# Substitutions in a minibinder against KWG Leptospira from Moraxella lacunata

Target, KWG Leptospira from Moraxella lacunata: MMKTLIKPLMLALSLLPLSALGCEMPEMSEYDTVSCLVDDLAKVAKNNKWGFAHKNGKQIIPIQYDDVLDFKEGLVGVSQNGKWGYIDKTGKMIIPIQYDFAFNFL

Starting minibinder: QSFKIKLLEDLLEFGEFFSKDKAGKKFLKELQDDLESLYEKYEKGELNLSEEELKKIFEERMEEHKEKYEKYLKSQ

In silico complex, binder last:
Amino acid sequence: MMKTLIKPLMLALSLLPLSALGCEMPEMSEYDTVSCLVDDLAKVAKNNKWGFAHKNGKQIIPIQYDDVLDFKEGLVGVSQNGKWGYIDKTGKMIIPIQYDFAFNFL
Amino acid sequence: QSFKIKLLEDLLEFGEFFSKDKAGKKFLKELQDDLESLYEKYEKGELNLSEEELKKIFEERMEEHKEKYEKYLKSQ
């Protein structure tokens, strides 16, 4: 006769932040690379493509870009096929992918 | 936000003037560094400028860098 041991999960709140020296690095094992968080978003990579995930594990910006820069003032440079454009934190294209370079500006 | 986006679009479009070879990239990098430094000071409140005044200064700096590059091209 198997007795079920039910241990109460007493994590009342997950109030402990994920912390690292100088930056917060979330634990997301499904990705090849995970960056430090900026405004609760981390760069994530799989199979040499880039996107962004929220610290809660939700992929906010799908893995699809050849390269990504850092968010500055709510915009980030993203590249495809050697061209650059900019998206916002929701993944909306703000500046079309058509330029040969990008700026970490603003 | 729309001010910043328009400024970035103008800079990206202007930067296409520079060639993609090593020299063109060098002049573009100089433009980028100059404007990024200026914008950083503006954001910190060190310049006491309106958005219109900042845009005007950006346009002047962009023209200055273009003239430097054009002089380089003529000297080749």

All structures and binding outcomes here were computed, and none was checked by experiment.

1. The first mutant combined I5M and E36K. Binder Ile5, in helix 1, lay against target Ile94 and Ile95, while Glu36, in helix 2, only grazed target Phe103, Asn104 and Phe105. Predicted binding was about the same, so the starting sequence remained the working design. Met5 touched the same isoleucines, and Lys36 settled against target Phe105, as did binder Gln32 and Leu35. Methionine may have been a fair hydrophobic substitute for isoleucine, although opposing effects of the two substitutions could not be excluded.

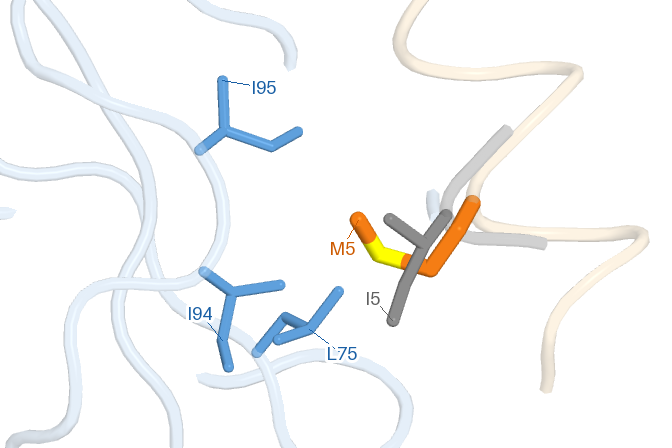
I5M beside target Leu75, Ile94 and Ile95, with the old side chain in gray, the new one in orange and target residues in blue. Here and below, any dashes link polar atoms that lie close in one sampled model; some don't hold up in repeat predictions, and the text doesn't count them.

2. Next came E16N and E30K. Binder Glu16, in helix 1, touched target Tyr99 and Asp100 and hydrogen-bonded to the Asp100 backbone, which brought negative charges close together. Glu30, in helix 2, had no steady contact with the target. This mutant was predicted to bind more tightly and became the working design. Asn16 only brushed target Asp100 and Phe101, Lys30 found no lasting partner, and binder Glu13 gained a hydrogen bond to target Tyr99. Relief of charge repulsion was a plausible reason, though neither substitution was tested alone.

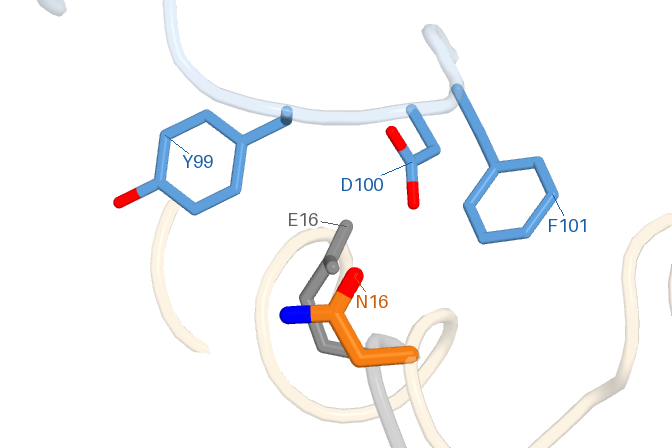
E16N with target Tyr99, Asp100 and Phe101.

3. L7T and L8M changed neighboring leucines in binder helix 1. Leu7 rested on target Leu106, and Leu8 reached target Tyr86, Ile95, Phe103 and Leu106. The mutant was predicted to bind far more weakly and was set aside. It could not be placed reliably on the target, so its contacts were unknown. Threonine is smaller and more polar than leucine, and methionine is more flexible, so either could have loosened the fit against this hydrophobic surface.

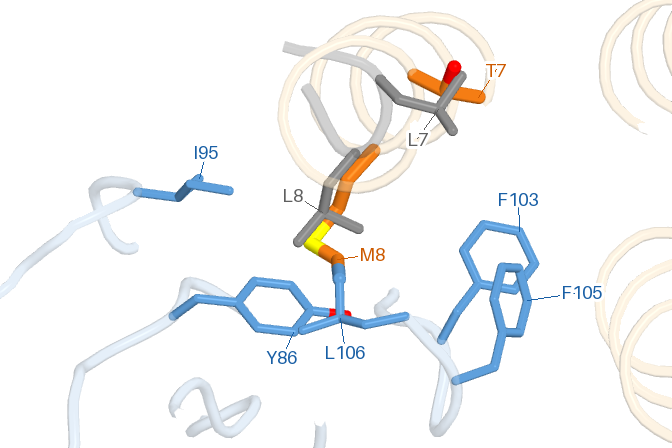
L7T and L8M with target Tyr86, Ile95, Phe103, Phe105 and Leu106.

4. Q32E replaced an amide with a carboxylate in binder helix 2, where Gln32 lay against target Phe103 and Phe105. The prediction was for better binding, and the substitution was carried forward. Glu32 stayed on Phe103 and formed a hydrogen bond to the backbone of target Asn104. Elsewhere, binder Leu11 gained contact with target Phe105, and binder Leu8 lost it with Phe103. A carboxylate is a strong acceptor for a backbone NH, so the new bond may have helped to hold helix 2 in place.

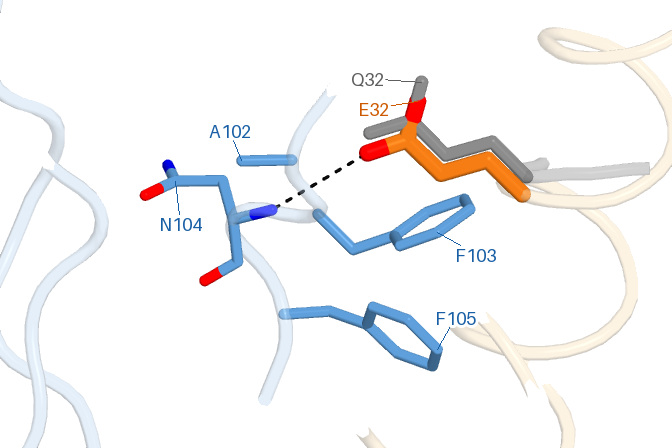
Q32E with target Ala102, Phe103, Asn104 and Phe105.

5. D10L was paired with L35G. Binder Asp10, in helix 1, had no regular partner on the target, whereas Leu35, in helix 2, touched target Phe105. Predicted to bind more tightly, this mutant became the working design. Leu10 also stayed clear of the target, and Gly35 scarcely reached Phe105. Binder Lys4, however, gained contact with Phe105 and a hydrogen bond to the backbone of target Leu106. Binder Ile5 shifted from target Ile94 to Leu75, and binder Lys20 lost both its salt bridge to target Asp100 and its like-charge approach to target Lys83. Glycine usually destabilizes a helix, but removing bulk here may have let the binder reseat itself. The contribution of D10L could not be separated out.

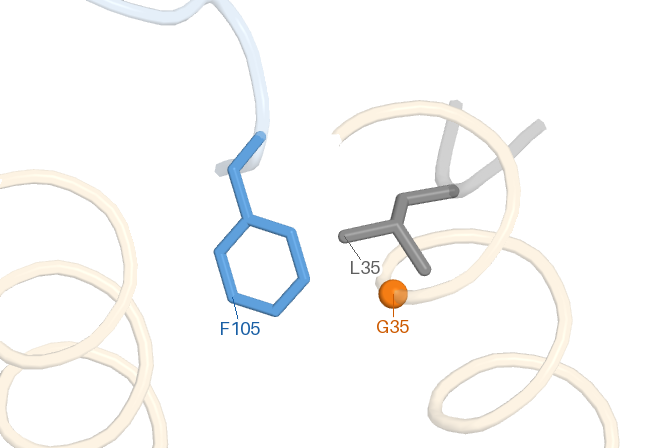
L35G with target Phe105.

6. E32I put a branched hydrocarbon in place of binder Glu32, which touched target Phe103 and bonded to the Asn104 backbone. The mutant was predicted to bind far worse, and Glu32 was kept. Ile32 lay against target Phe101 and Phe103, but its side chain could not make the hydrogen bond. The bond from binder Lys4 to target Leu106 disappeared too. Even among aromatic rings, this position seemed to need a polar group more than extra hydrophobic surface.

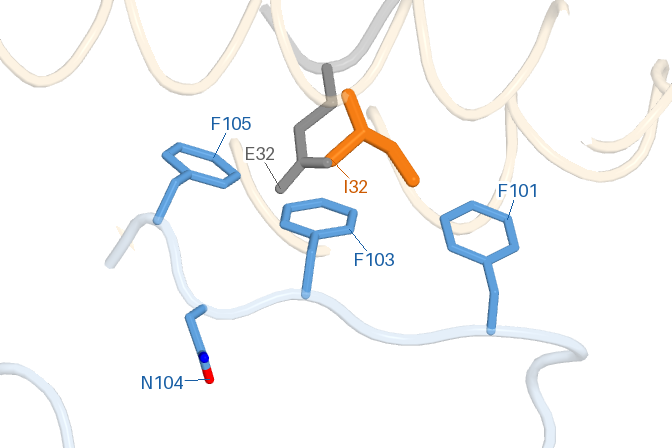
E32I with target Phe101, Phe103, Asn104 and Phe105.

7. E9I made the same chemical exchange in helix 1, where binder Glu9 leaned on target Ile95. Much weaker binding was predicted, leaving the working design unchanged. No dependable bound arrangement emerged for the mutant. Isoleucine would ordinarily be a reasonable neighbor for another isoleucine, and the known contacts did not explain the result.

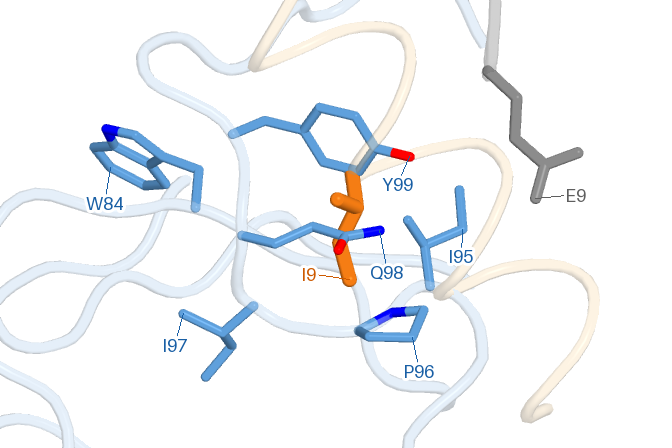
E9I, overlaid on the working design's pose, with target Trp84, Ile95, Pro96, Ile97, Gln98 and Tyr99.

8. S19K and E36D were made together. Ser19, in a binder loop, grazed target Phe101, and binder Glu36 by now rested on target Phe105. This mutant was predicted to bind far more weakly and was dropped. Lys19 still only grazed Phe101, while the shorter Asp36 hardly reached Phe105. Binder Ile5 moved from target Leu75 back to Ile94, and binder Leu8 lost target Phe103. Aspartate's shorter reach and poorer tendency to form a helix may have mattered, as may the added charge in the loop.

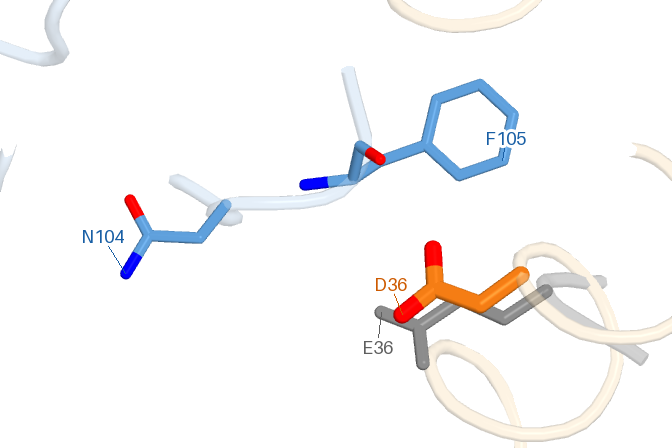
E36D with target Asn104 and Phe105.

9. E36L and F58P altered binder Glu36 in helix 2 and Phe58 in helix 3, both of which touched target Phe105. The pair was predicted to bind much worse and was not kept. The mutant's placement was too uncertain to read contacts from. Proline lacks the backbone NH that a helix needs, so F58P could have distorted helix 3 as well as removing an aromatic ring. The effect of Leu36 itself remained unknown.

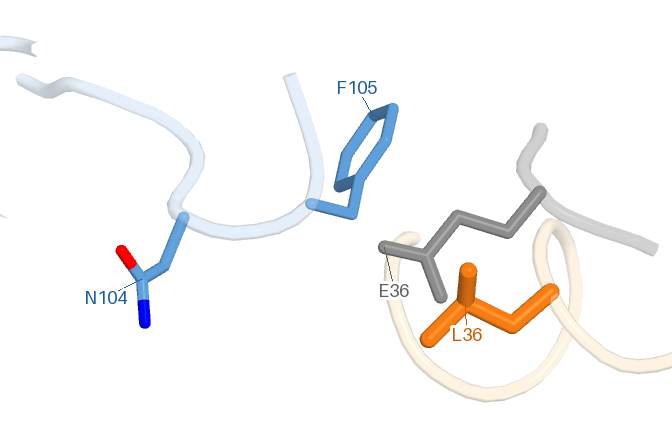
E36L with target Asn104 and Phe105.

10. This mutant joined L11M to E36D. Binder Leu11, in helix 1, sat against target Phe103 and Phe105, and Glu36 against Phe105. It was predicted to bind more weakly, so the working design stood. Both new residues kept those partners, and binder Leu31 gained Phe103. However, binder Lys4 and Lys20 lost their hydrogen bonds to the backbones of target Leu106 and Gly82, respectively, and binder Lys25 left target Phe101. Small changes in side-chain shape may have disturbed the fit some distance away.

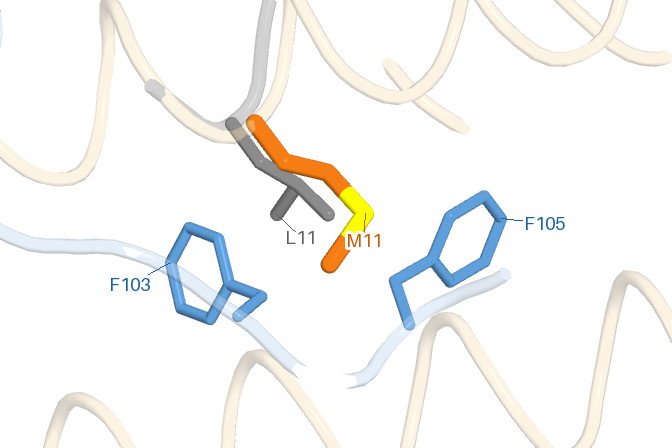
L11M with target Phe103 and Phe105.

11. E13K reversed a charge in helix 1, where binder Glu13 now made only glancing contact with target Tyr99. Predicted binding was essentially unchanged, and the substitution was not adopted. Lys13 touched Tyr99 just as lightly. The position appeared to be peripheral, which suggested that the hydrogen bond seen there in mutant 2 was not something this working design relied on.

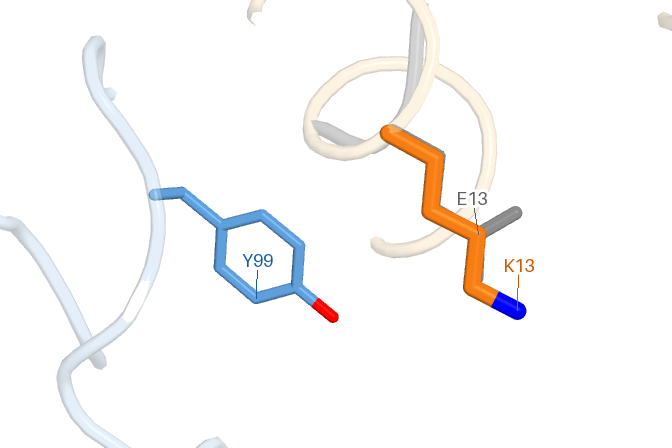
E13K with target Tyr99.

12. L28A trimmed binder Leu28, a helix 2 residue lying on target Phe101 and Phe103. The mutant was predicted to bind about as well as the working design, which kept its leucine. Ala28 still touched both rings. Binder Phe18 and Leu31 gained contact with target Phe101 and Phe103, respectively, while binder Lys20 left Phe101 and regained its salt bridge to target Asp100. Binder Leu8 lost Phe103. Surrounding side chains probably made up for the missing bulk.

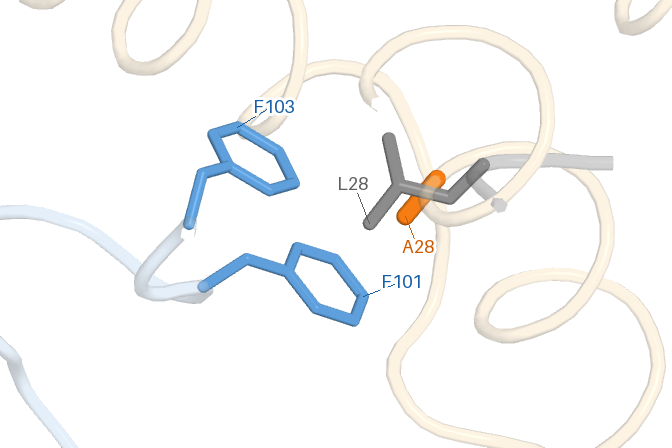
L28A with target Phe101 and Phe103.

13. I5E and L11M both fell in binder helix 1. Ile5 touched target Leu75 and Ile95, and Leu11 touched target Phe103 and Phe105. Far worse binding was predicted, and neither substitution was retained. Glu5 touched only target Ile94, whereas Met11 kept both phenylalanines. Binder Lys4 and Leu7 came away from target Phe105, and Lys4 lost its backbone hydrogen bond. A carboxylate is costly to strip of water against a hydrophobic patch, making Glu5 a likely contributor, though Met11 may have shared the blame.

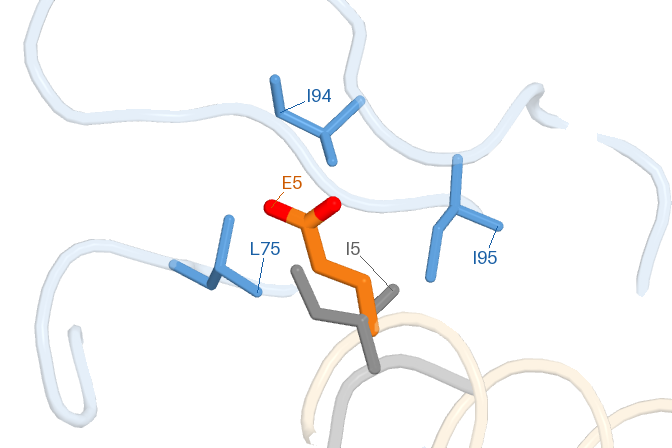
I5E with target Leu75, Ile94 and Ile95.

14. I5E was then combined with E36D, changing the binder isoleucine on target Leu75 and Ile95 and the binder glutamate on target Phe105. The mutant was predicted to bind far more weakly and was discarded. It had no well-defined position on the target. The result was consistent with a poorly tolerated charge at position 5 and an unfavorable aspartate at 36, but neither substitution had been tried by itself.

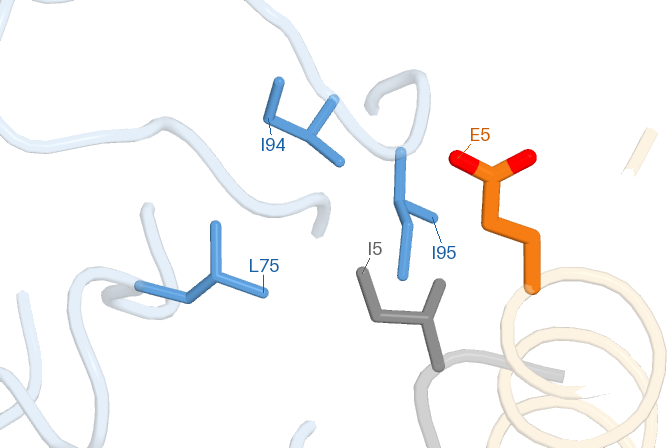
I5E, overlaid on the working design's pose, with target Leu75, Ile94 and Ile95.

15. L28Y and Y39V enlarged one side chain of binder helix 2 and shrank another. Leu28 lay on target Phe101 and Phe103, and Tyr39 on target Phe105. The prediction was for much worse binding, so both original residues stayed. Tyr28 and Val39 kept the same partners, but binder Lys4 and Leu7 lost Phe105, and Lys4 no longer bonded to target Leu106. Tyrosine may have crowded the interface, or valine may have covered Phe105 less fully. Touching the same residues did not guarantee the same fit.

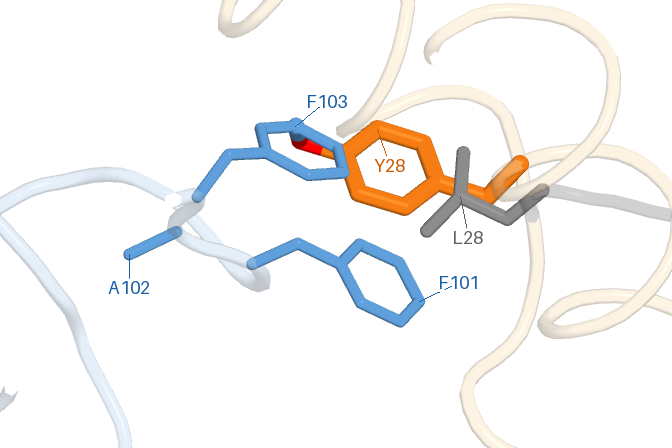
L28Y with target Phe101, Ala102 and Phe103.

16. E9I was tried with E32Q, which restored the starting residue at that position. Binder Glu9 touched target Ile95, and Glu32 touched target Phe103 while bonding to the Asn104 backbone. Predicted binding came out about level, and the working design was retained. Ile9 lay on Ile95 and Gln32 on Phe103, but the hydrogen bonds to target Asn104 and Leu106 were absent. The contacts did not explain why this pair was tolerated when E9I alone had fared so badly and Q32E had helped. The effects of substitutions evidently did not simply add up.

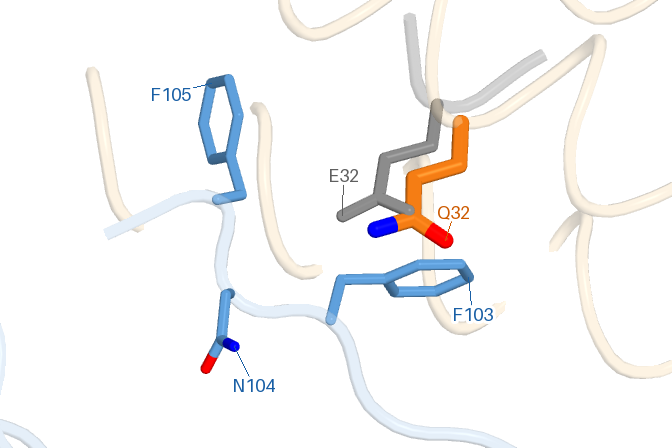
E32Q with target Phe103, Asn104 and Phe105.

The best design overall was mutant 5, which carried D10L, E16N, E30K, Q32E and L35G and was predicted to bind far more tightly than the starting minibinder.

Final sequence: QSFKIKLLELLLEFGNFFSKDKAGKKFLKKLEDDGESLYEKYEKGELNLSEEELKKIFEERMEEHKEKYEKYLKSQ

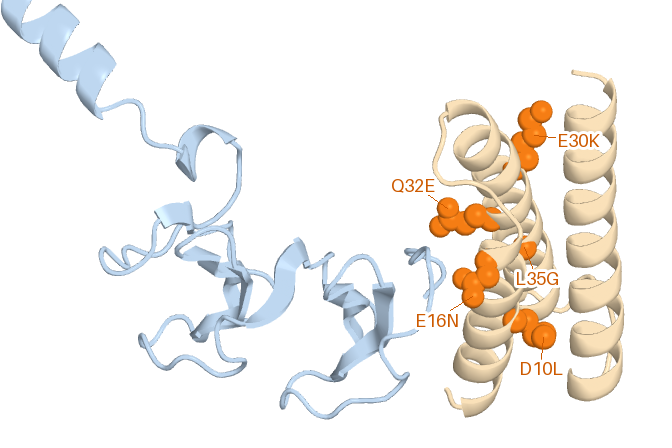
The whole final complex, with the target in pale blue, the binder in pale orange and side chains that differ from the start as orange spheres.

The predictions favored a binder that covered the target's hydrophobic surface with well-fitted nonpolar side chains. In the confidently modelled final complex, binder Ile5, Leu8 and Leu12 together covered target Leu75, Tyr86, Ile95 and Tyr99. Binder Leu7, Leu8, Leu11, Tyr39 and Phe58 gathered around target Phe105, joined by Glu36. Target Phe101 and Phe103 accepted either leucine or alanine at binder position 28.

Around that core, the predictions favored polar groups able to reach the target's backbone. Binder Glu32 bonded to target Asn104, binder Lys20 to target Gly82, and binder Lys4 to target Leu106 while also forming a salt bridge with target Glu73. Neutral Asn16 of the binder bonded to the backbone of target Asp100 in the final model, without bringing a like charge alongside it. Binder position 35 did not need a side chain, and position 13 tolerated either charge.

The clearest substitution to avoid was isoleucine at binder position 32, while isoleucine at 9 depended on its context. On evidence from paired substitutions only, the predictions also disfavored glutamate at 5, aspartate at 36, methionine at 11, proline in helix 3, replacement of Leu7 and Leu8 together, and tyrosine at 28 combined with valine at 39.